The target, a PTS EIIB type-2 domain-containing protein from Enterococcus (possibly a single domain of it): MIMEKKNILVVCGNGAATSTMVLQTLKEMFDEKGVRVELAQKKVQEVNELIKDDYYDMVVSTSGTDFVNPHSIPVFSGVPLLTGLGKEQMLDDVLAALK

The starting minibinder: SNIEARAREIASIIRRAMANDESDETIVYQLEDIFENLSEDTLRRVVEYIIKNYDADIVDVFLAVVFLYRKRRARRRHQ

Computed backbone of the complex, before any changes:
């Protein structure tokens, strides 16, 4: 049985280091939970245009969460993945929102 | 406020380190004592304050440094 692949928009600031950290943490968690994902890293300036379509299942952002979101796509702060503060709850909420 | 004062102290250190082309690892050393002495709740509030109130360059360095600090202090035992 092939589980439905989820498309996740990952938005980080200017630094490549924080985007790498967020992507790696999400990949590890999704692999552990058996969730098939495609992670697309995009610039914060692109988000409002990208989520006009109902293509992405979720947005994870370290660059703010206040986007124009006509399809009510779930949006989470990625900051807990970097700080470790509230990380487990954030990841639980992410998994719940993908169902 | 106390959150604002801590954020200002952290940002000042980061700005100086960036001006001197210091590595993220060097910045971790400079901020270690501050991080060690913040409660988890205070650190969370400082993080939120810095994200909202400082330029993206400062925020990017800060988040990378917090991650590196956390990673250094994490000790994992595999059984």
């Amino acid at each position: 049985m092939i589980m439905e692949k989820k498309n996740i928009l990952v938005v980080c600031g200017n630094g490549a280091a924080t985007s790498t950290m967020v992507l790696q943490t999400l990949k590890e968690m999704f692999d552990e939970k058996g969730v098939r994902v495609e992670l697309a890293q995009k610039k914060v300036q692109e988000v409002n245009e990208l989520i006009k379509d109902d293509y992405y299942d979720m947005v994870v952002s370290t660059s703010g969460t206040d986007f124009v979101n006509p399809h009510s796509i779930p949006v989470f702060s990625g900051v807990p993945l970097l700080t470790g503060l509230g990380k487990e709850q954030m990841l639980d909420d992410v998994l719940a929102a993908l169902k | 406020s106390n959150i604002e004062a801590r954020a200002r102290e952290i940002a000042s250190i980061i700005r100086r380190a960036m001006a001197n082309d210091e590595s993220d690892e060097t910045i971790v050393y400079q901020l270690e004592d501050i991080f060690e002495n913040l409660s988890e709740d205070t650190l969370r509030r400082v993080v939120e304050y810095i994200i909202k109130n400082y330029d993206a360059d400062i925020v990017d360095v800060f988040l990378a440094v917090v991650f590196l600090y956390r990673k250094r202090r994490a000790r994992r035992r595999h059984q």

The site includes the target's loop residues N14 and G15, the helical residues A17, T18, M21 and T25, and a stretch from V79 to K87 rich in nonpolar side chains. At the start, binder helix 3 sets E40, L43 and R44 against target L85, V47 against T83, and I51 against V79. On binder helix 4, L63, V66 and F67 cover target L82, T83 and M21, while D60 and R70 hydrogen-bond to the target's backbone. All structures and effects described here are computed predictions, not measurements.

## Trial 1: positions 40 and 63

What follows from E to D at position 40 and L to V at position 63? Predicted binding is weaker, and the starting design remains the current lead. Binder E40 and L63 rest on target L85 and L82, respectively, but the variant cannot be placed reliably. Shorter side chains may fall short of these leucines, though neither substitution is tested alone.

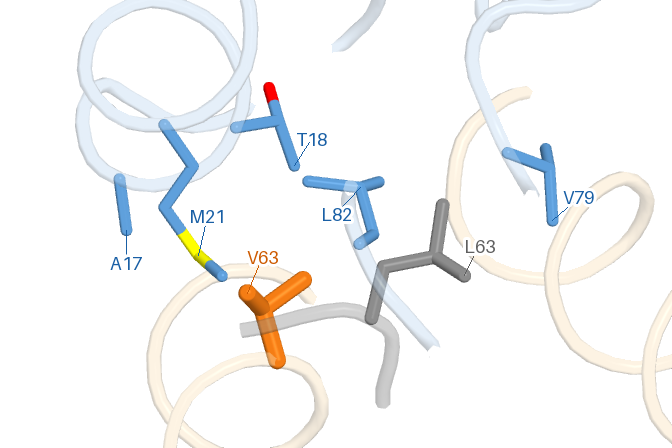
L to V at position 63, with the old side chain gray, the new one orange, and target residues including V79 and L82 blue. Each close-up shows one of several predicted models, with close polar atoms joined by dashes; the text follows the consensus of the predictions, so the two can differ.

## Trial 2: position 28

What does V to A at position 28, in helix 2, do? Predicted affinity is essentially unchanged, so the current lead stays. Neither side chain makes lasting contact with the target, which probably explains the indifference.

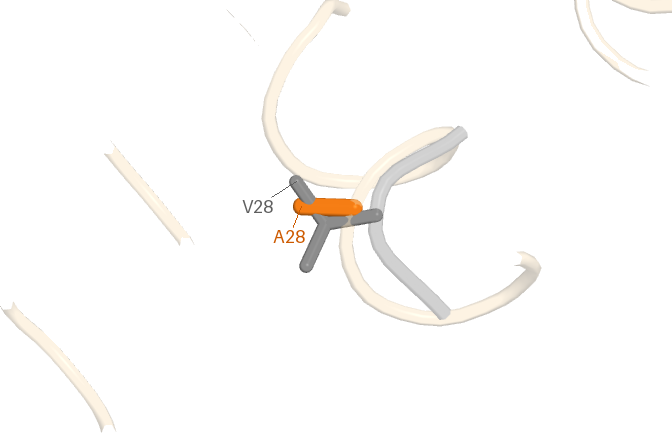
V to A at position 28, with no target residue near enough to draw.

## Trial 3: positions 40 and 65

How does the binder fare with E to R at position 40 and V to A at position 65? Predicted binding is much stronger, and both substitutions enter the current lead. Binder R40 lies against target L85, as the glutamate did, while position 65 has no consistent contact before or after.

The gains appear elsewhere on helix 4: binder D60 hydrogen-bonds to target T18, and binder A64 and L68 meet target M21. The helix may settle differently, but neither substitution can take sole credit.

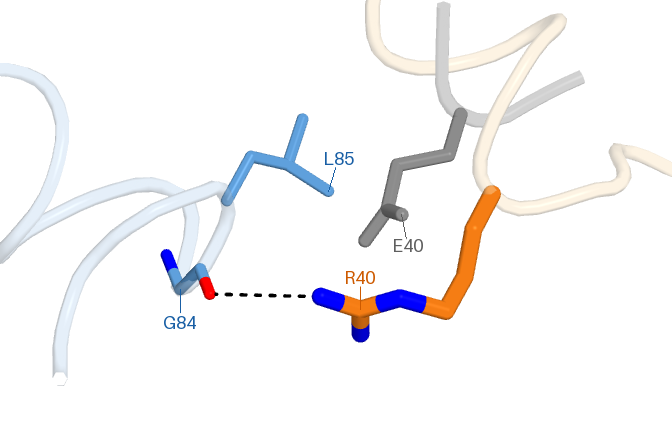
E to R at position 40, beside target G84 and L85.

## Trial 4: position 70

What is the effect of R to Q at position 70? The predicted effect is strongly negative, and the substitution is dropped. In the current lead, R70 hydrogen-bonds to the backbone of target L82 and T83 and leans on T83 and G84. Glutamine yields no dependable bound arrangement, plausibly because it lacks arginine's reach and broad hydrogen-donating tip.

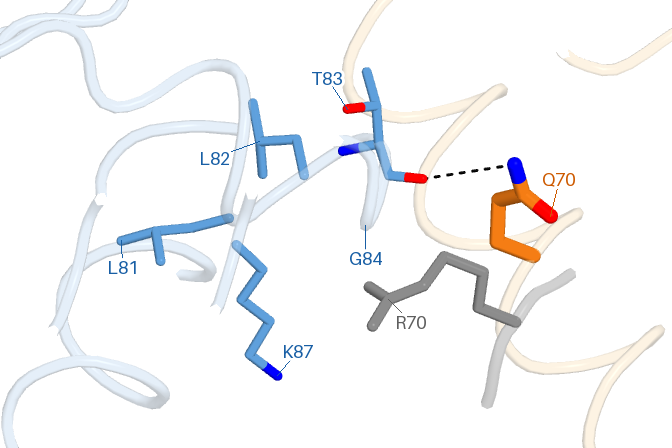
R to Q at position 70, near target L82, T83, G84 and K87.

## Trial 5: positions 56 and 60

What comes of A to E at position 56 and D to E at position 60, both in helix 4? Predicted affinity is higher, making this the current lead. Binder E56 reaches target N14, where alanine had no regular partner. Binder E60 gives up aspartate's contact with target G15, keeps the hydrogen bond to T18 and also bonds to the T18 backbone. Glutamate's extra length may suit this polar spot, although either substitution could supply the gain.

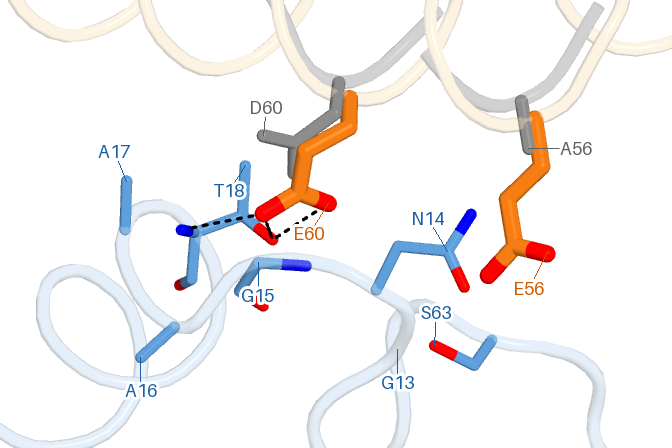
D to E at position 60 and A to E at position 56, with target N14, G15 and T18.

## Trial 6: position 66

How does V to N at position 66 turn out? The variant is a much poorer predicted binder and is set aside. Binder V66 sits against target T83, whereas with asparagine the binder's placement becomes uncertain. A polar amide probably fits badly where valine offers a nonpolar surface.

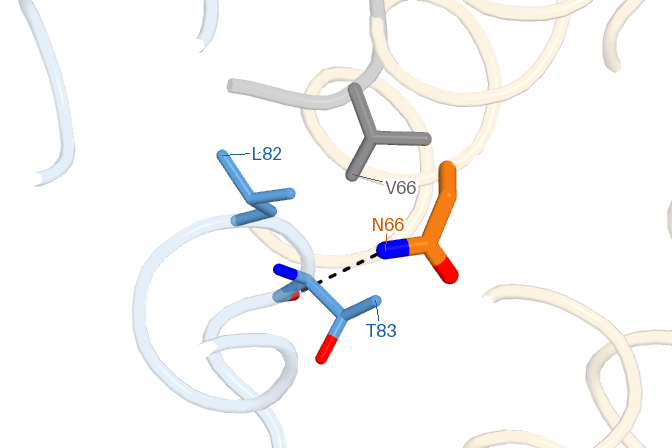
V to N at position 66, beside target L82 and T83.

## Trial 7: position 63

What happens with L to F at position 63? Predicted affinity is far lower, so leucine stays. Binder L63 nestles against target V79 and L82, and no convincing complex emerges with phenylalanine. Both side chains are hydrophobic, which suggests that size and shape matter here too.

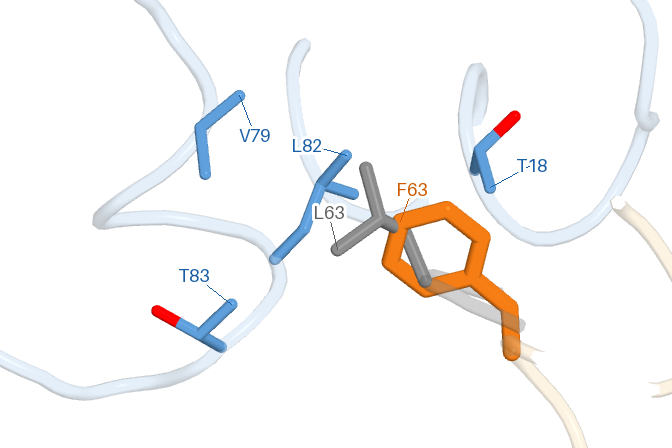
L to F at position 63, among target T18, V79, L82 and T83.

## Trial 8: positions 63 and 68

What about L to H at position 63 with L to N at position 68? Predicted binding is much weaker, and the current lead stands. Binder L63 covers target V79 and L82, and binder L68 touches target M21, but the variant's contacts cannot be trusted. Polar groups likely suit these greasy partners poorly, though the share owed to each substitution is unknown.

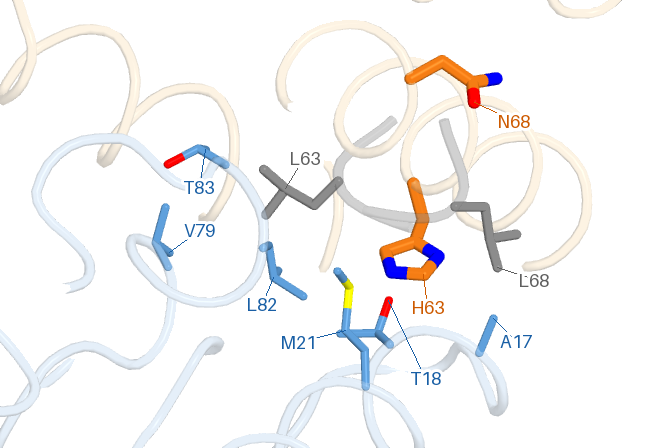
L to H at position 63 and L to N at position 68, with target M21, V79 and L82.

## Trial 9: position 70

How does R to K at position 70 compare? The predicted effect is negative, and arginine is retained. Lysine still touches target T83 but loses the backbone hydrogen bonds and the G84 contact. Binder R40 also loses a hydrogen bond to the target's G84 backbone. Since lysine keeps the positive charge, arginine's hydrogen-bonding geometry seems to be what counts.

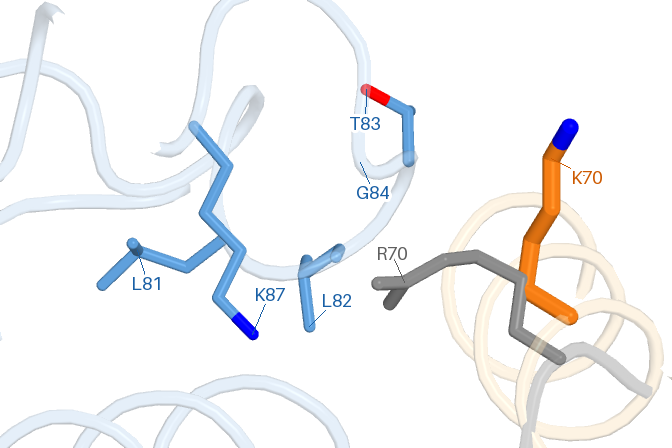
R to K at position 70, near target L82, T83, G84 and K87.

## Trial 10: positions 56 and 67

What results from E to D at position 56 and F to W at position 67? This is a far poorer predicted binder, and neither substitution is kept. Binder D56 only grazes target N14. Binder W67 meets target M21 and L82 as phenylalanine does, but binder L68 loses M21. The larger ring may crowd its neighbour away, though the shorter acid could also contribute.

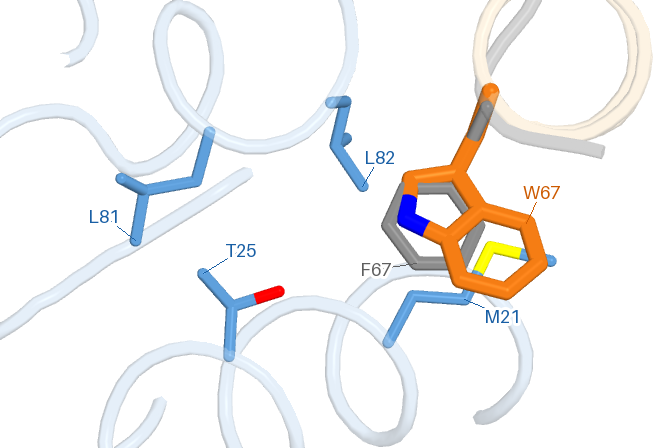
F to W at position 67, with target M21, T25, L81 and L82.

## Trial 11: positions 44 and 60

What do R to A at position 44 and E to V at position 60 bring? Predicted affinity is much lower, leaving the current lead in place. The variant finds no reliable seat on the target. Binder R44 only brushes target L85, whereas binder E60 makes hydrogen bonds to target T18 that valine's side chain cannot. Position 60 is thus the likelier cause, though it is not isolated.

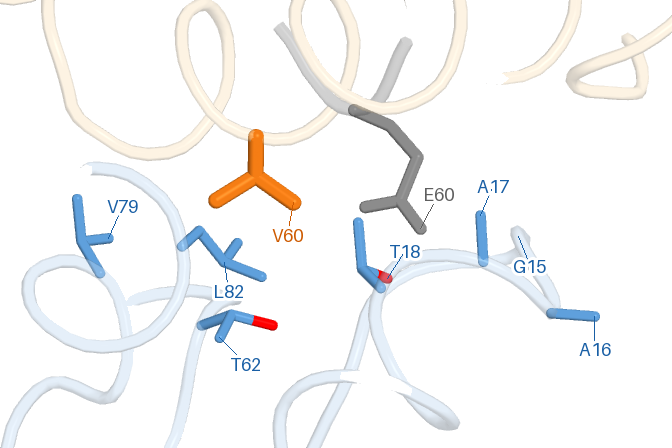
E to V at position 60, near target G15, A17 and T18.

## Trial 12: position 43

What happens with L to Y at position 43, in helix 3? Predicted binding is stronger, and this becomes the current lead. Tyrosine preserves leucine's contact with target L85 and adds a hydrogen bond to the T83 backbone. A ring tipped with a hydroxyl seems well matched to a leucine beside accessible backbone. Binder V47 also gains target L85, while binder R40 loses target G84 and L85, and binder I51 eases off target V79.

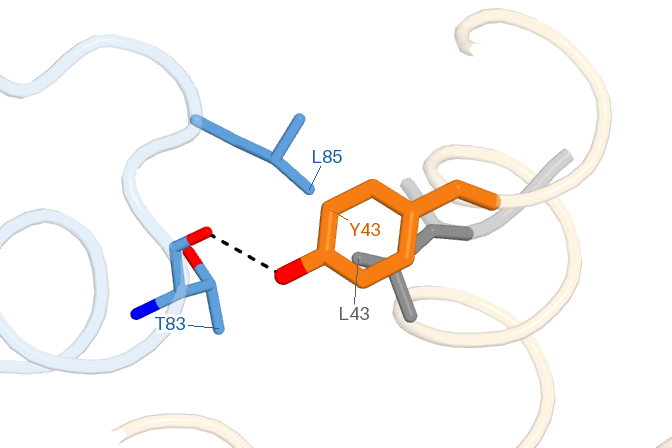
L to Y at position 43, beside target T83 and L85.

## Trial 13: positions 24 and 72

How do D to H at position 24 and R to A at position 72 fare? The predicted effect is roughly neutral, and neither is adopted. Binder H24, in helix 2, newly skims target A17, apparently too lightly to matter. Position 72, in helix 4, has no stable target contact either way.

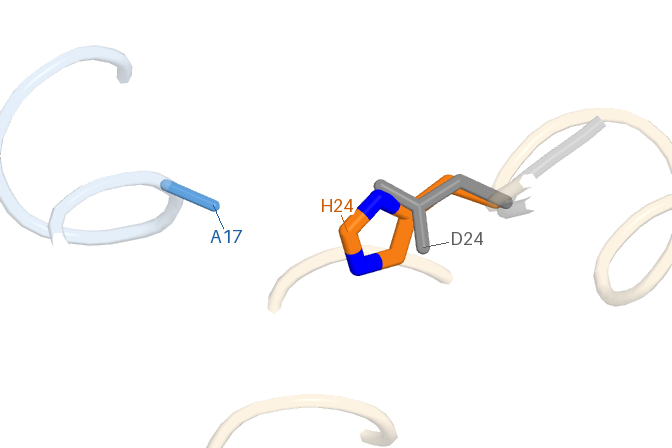
D to H at position 24, near target A17.

## Trial 14: positions 35 and 77

What follows from F to L at position 35 and R to A at position 77? Predicted binding is about the same, so the current lead holds. These positions, in helices 2 and 4, engage the target in neither form. Binder R40 regains its hydrogen bond to the target's G84 backbone without evident benefit.

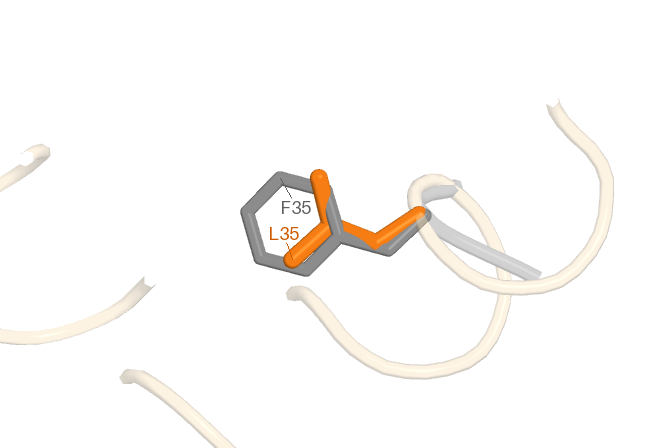
F to L at position 35, with no target residue within drawing range.

## Trial 15: positions 11 and 42

What is the effect of A to V at position 11 and T to V at position 42? Predicted affinity hardly moves, and the pair is not carried forward. Old and new side chains, in helices 1 and 3, all lack persistent target contacts.

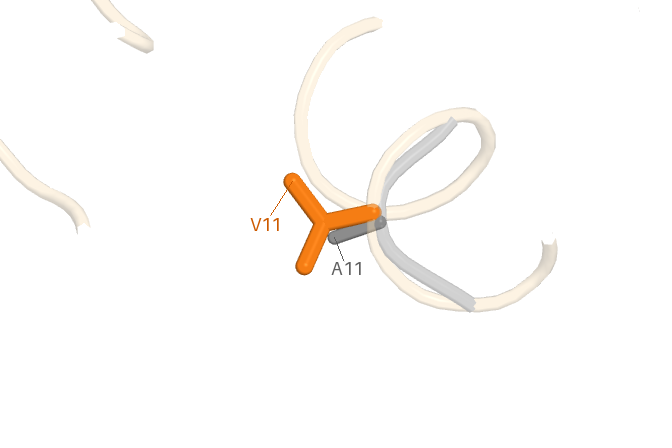
A to V at position 11, with no target residue close enough to show.

## Trial 16: positions 22 and 51

What comes of E to D at position 22 and I to M at position 51? The variant is a comparable predicted binder, and the current lead is kept. Loop position 22 has no settled target contact in either form. Binder M51 meets target V79 more fully than isoleucine does, yet the added contact brings no clear gain.

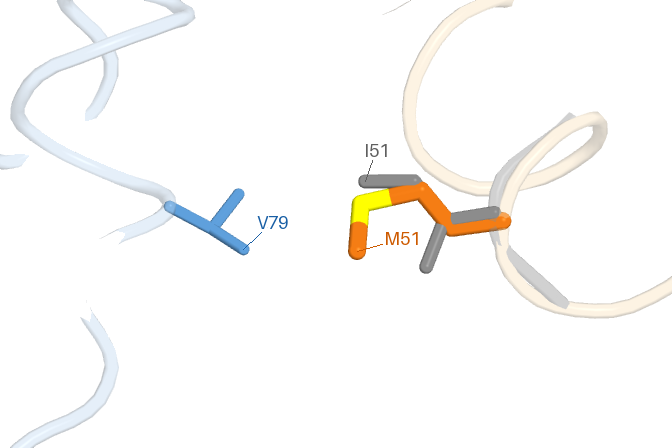
I to M at position 51, beside target V79.

## What the predictions favor

The best design overall comes from trial 12 and is a much better predicted binder than the start. It carries E to R at position 40, L to Y at position 43, A to E at position 56, D to E at position 60 and V to A at position 65.

Its sequence: SNIEARAREIASIIRRAMANDESDETIVYQLEDIFENLSRDTYRRVVEYIIKNYDEDIVEVFLAAVFLYRKRRARRRHQ

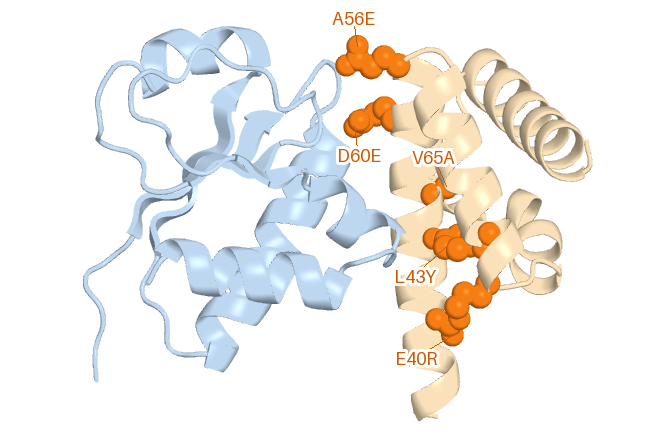
The final complex, with the target pale blue, the binder pale orange and side chains that differ from the start as orange spheres.

The predictions favor a closely fitted nonpolar face on binder helix 4: L63 against target V79 and L82, F67 against target M21 and L82, and A64 and L68 against target M21. Hydrogen bonds flank this face, from binder E60 to target T18 and from binder R70 to the backbone of target L82 and T83. On helix 3, binder Y43, R44 and V47 gather around target L85, with the tyrosine also bonding to the T83 backbone.

The predictions argue against phenylalanine at binder position 63, asparagine at 66, and glutamine or lysine at 70. Paired substitutions also cast doubt on valine at 60, valine or histidine at 63, tryptophan at 67 and asparagine at 68. Overall, they favor keeping the central side chains nonpolar without enlarging them, and placing long hydrogen-bonding side chains at the edges, within reach of the target's backbone.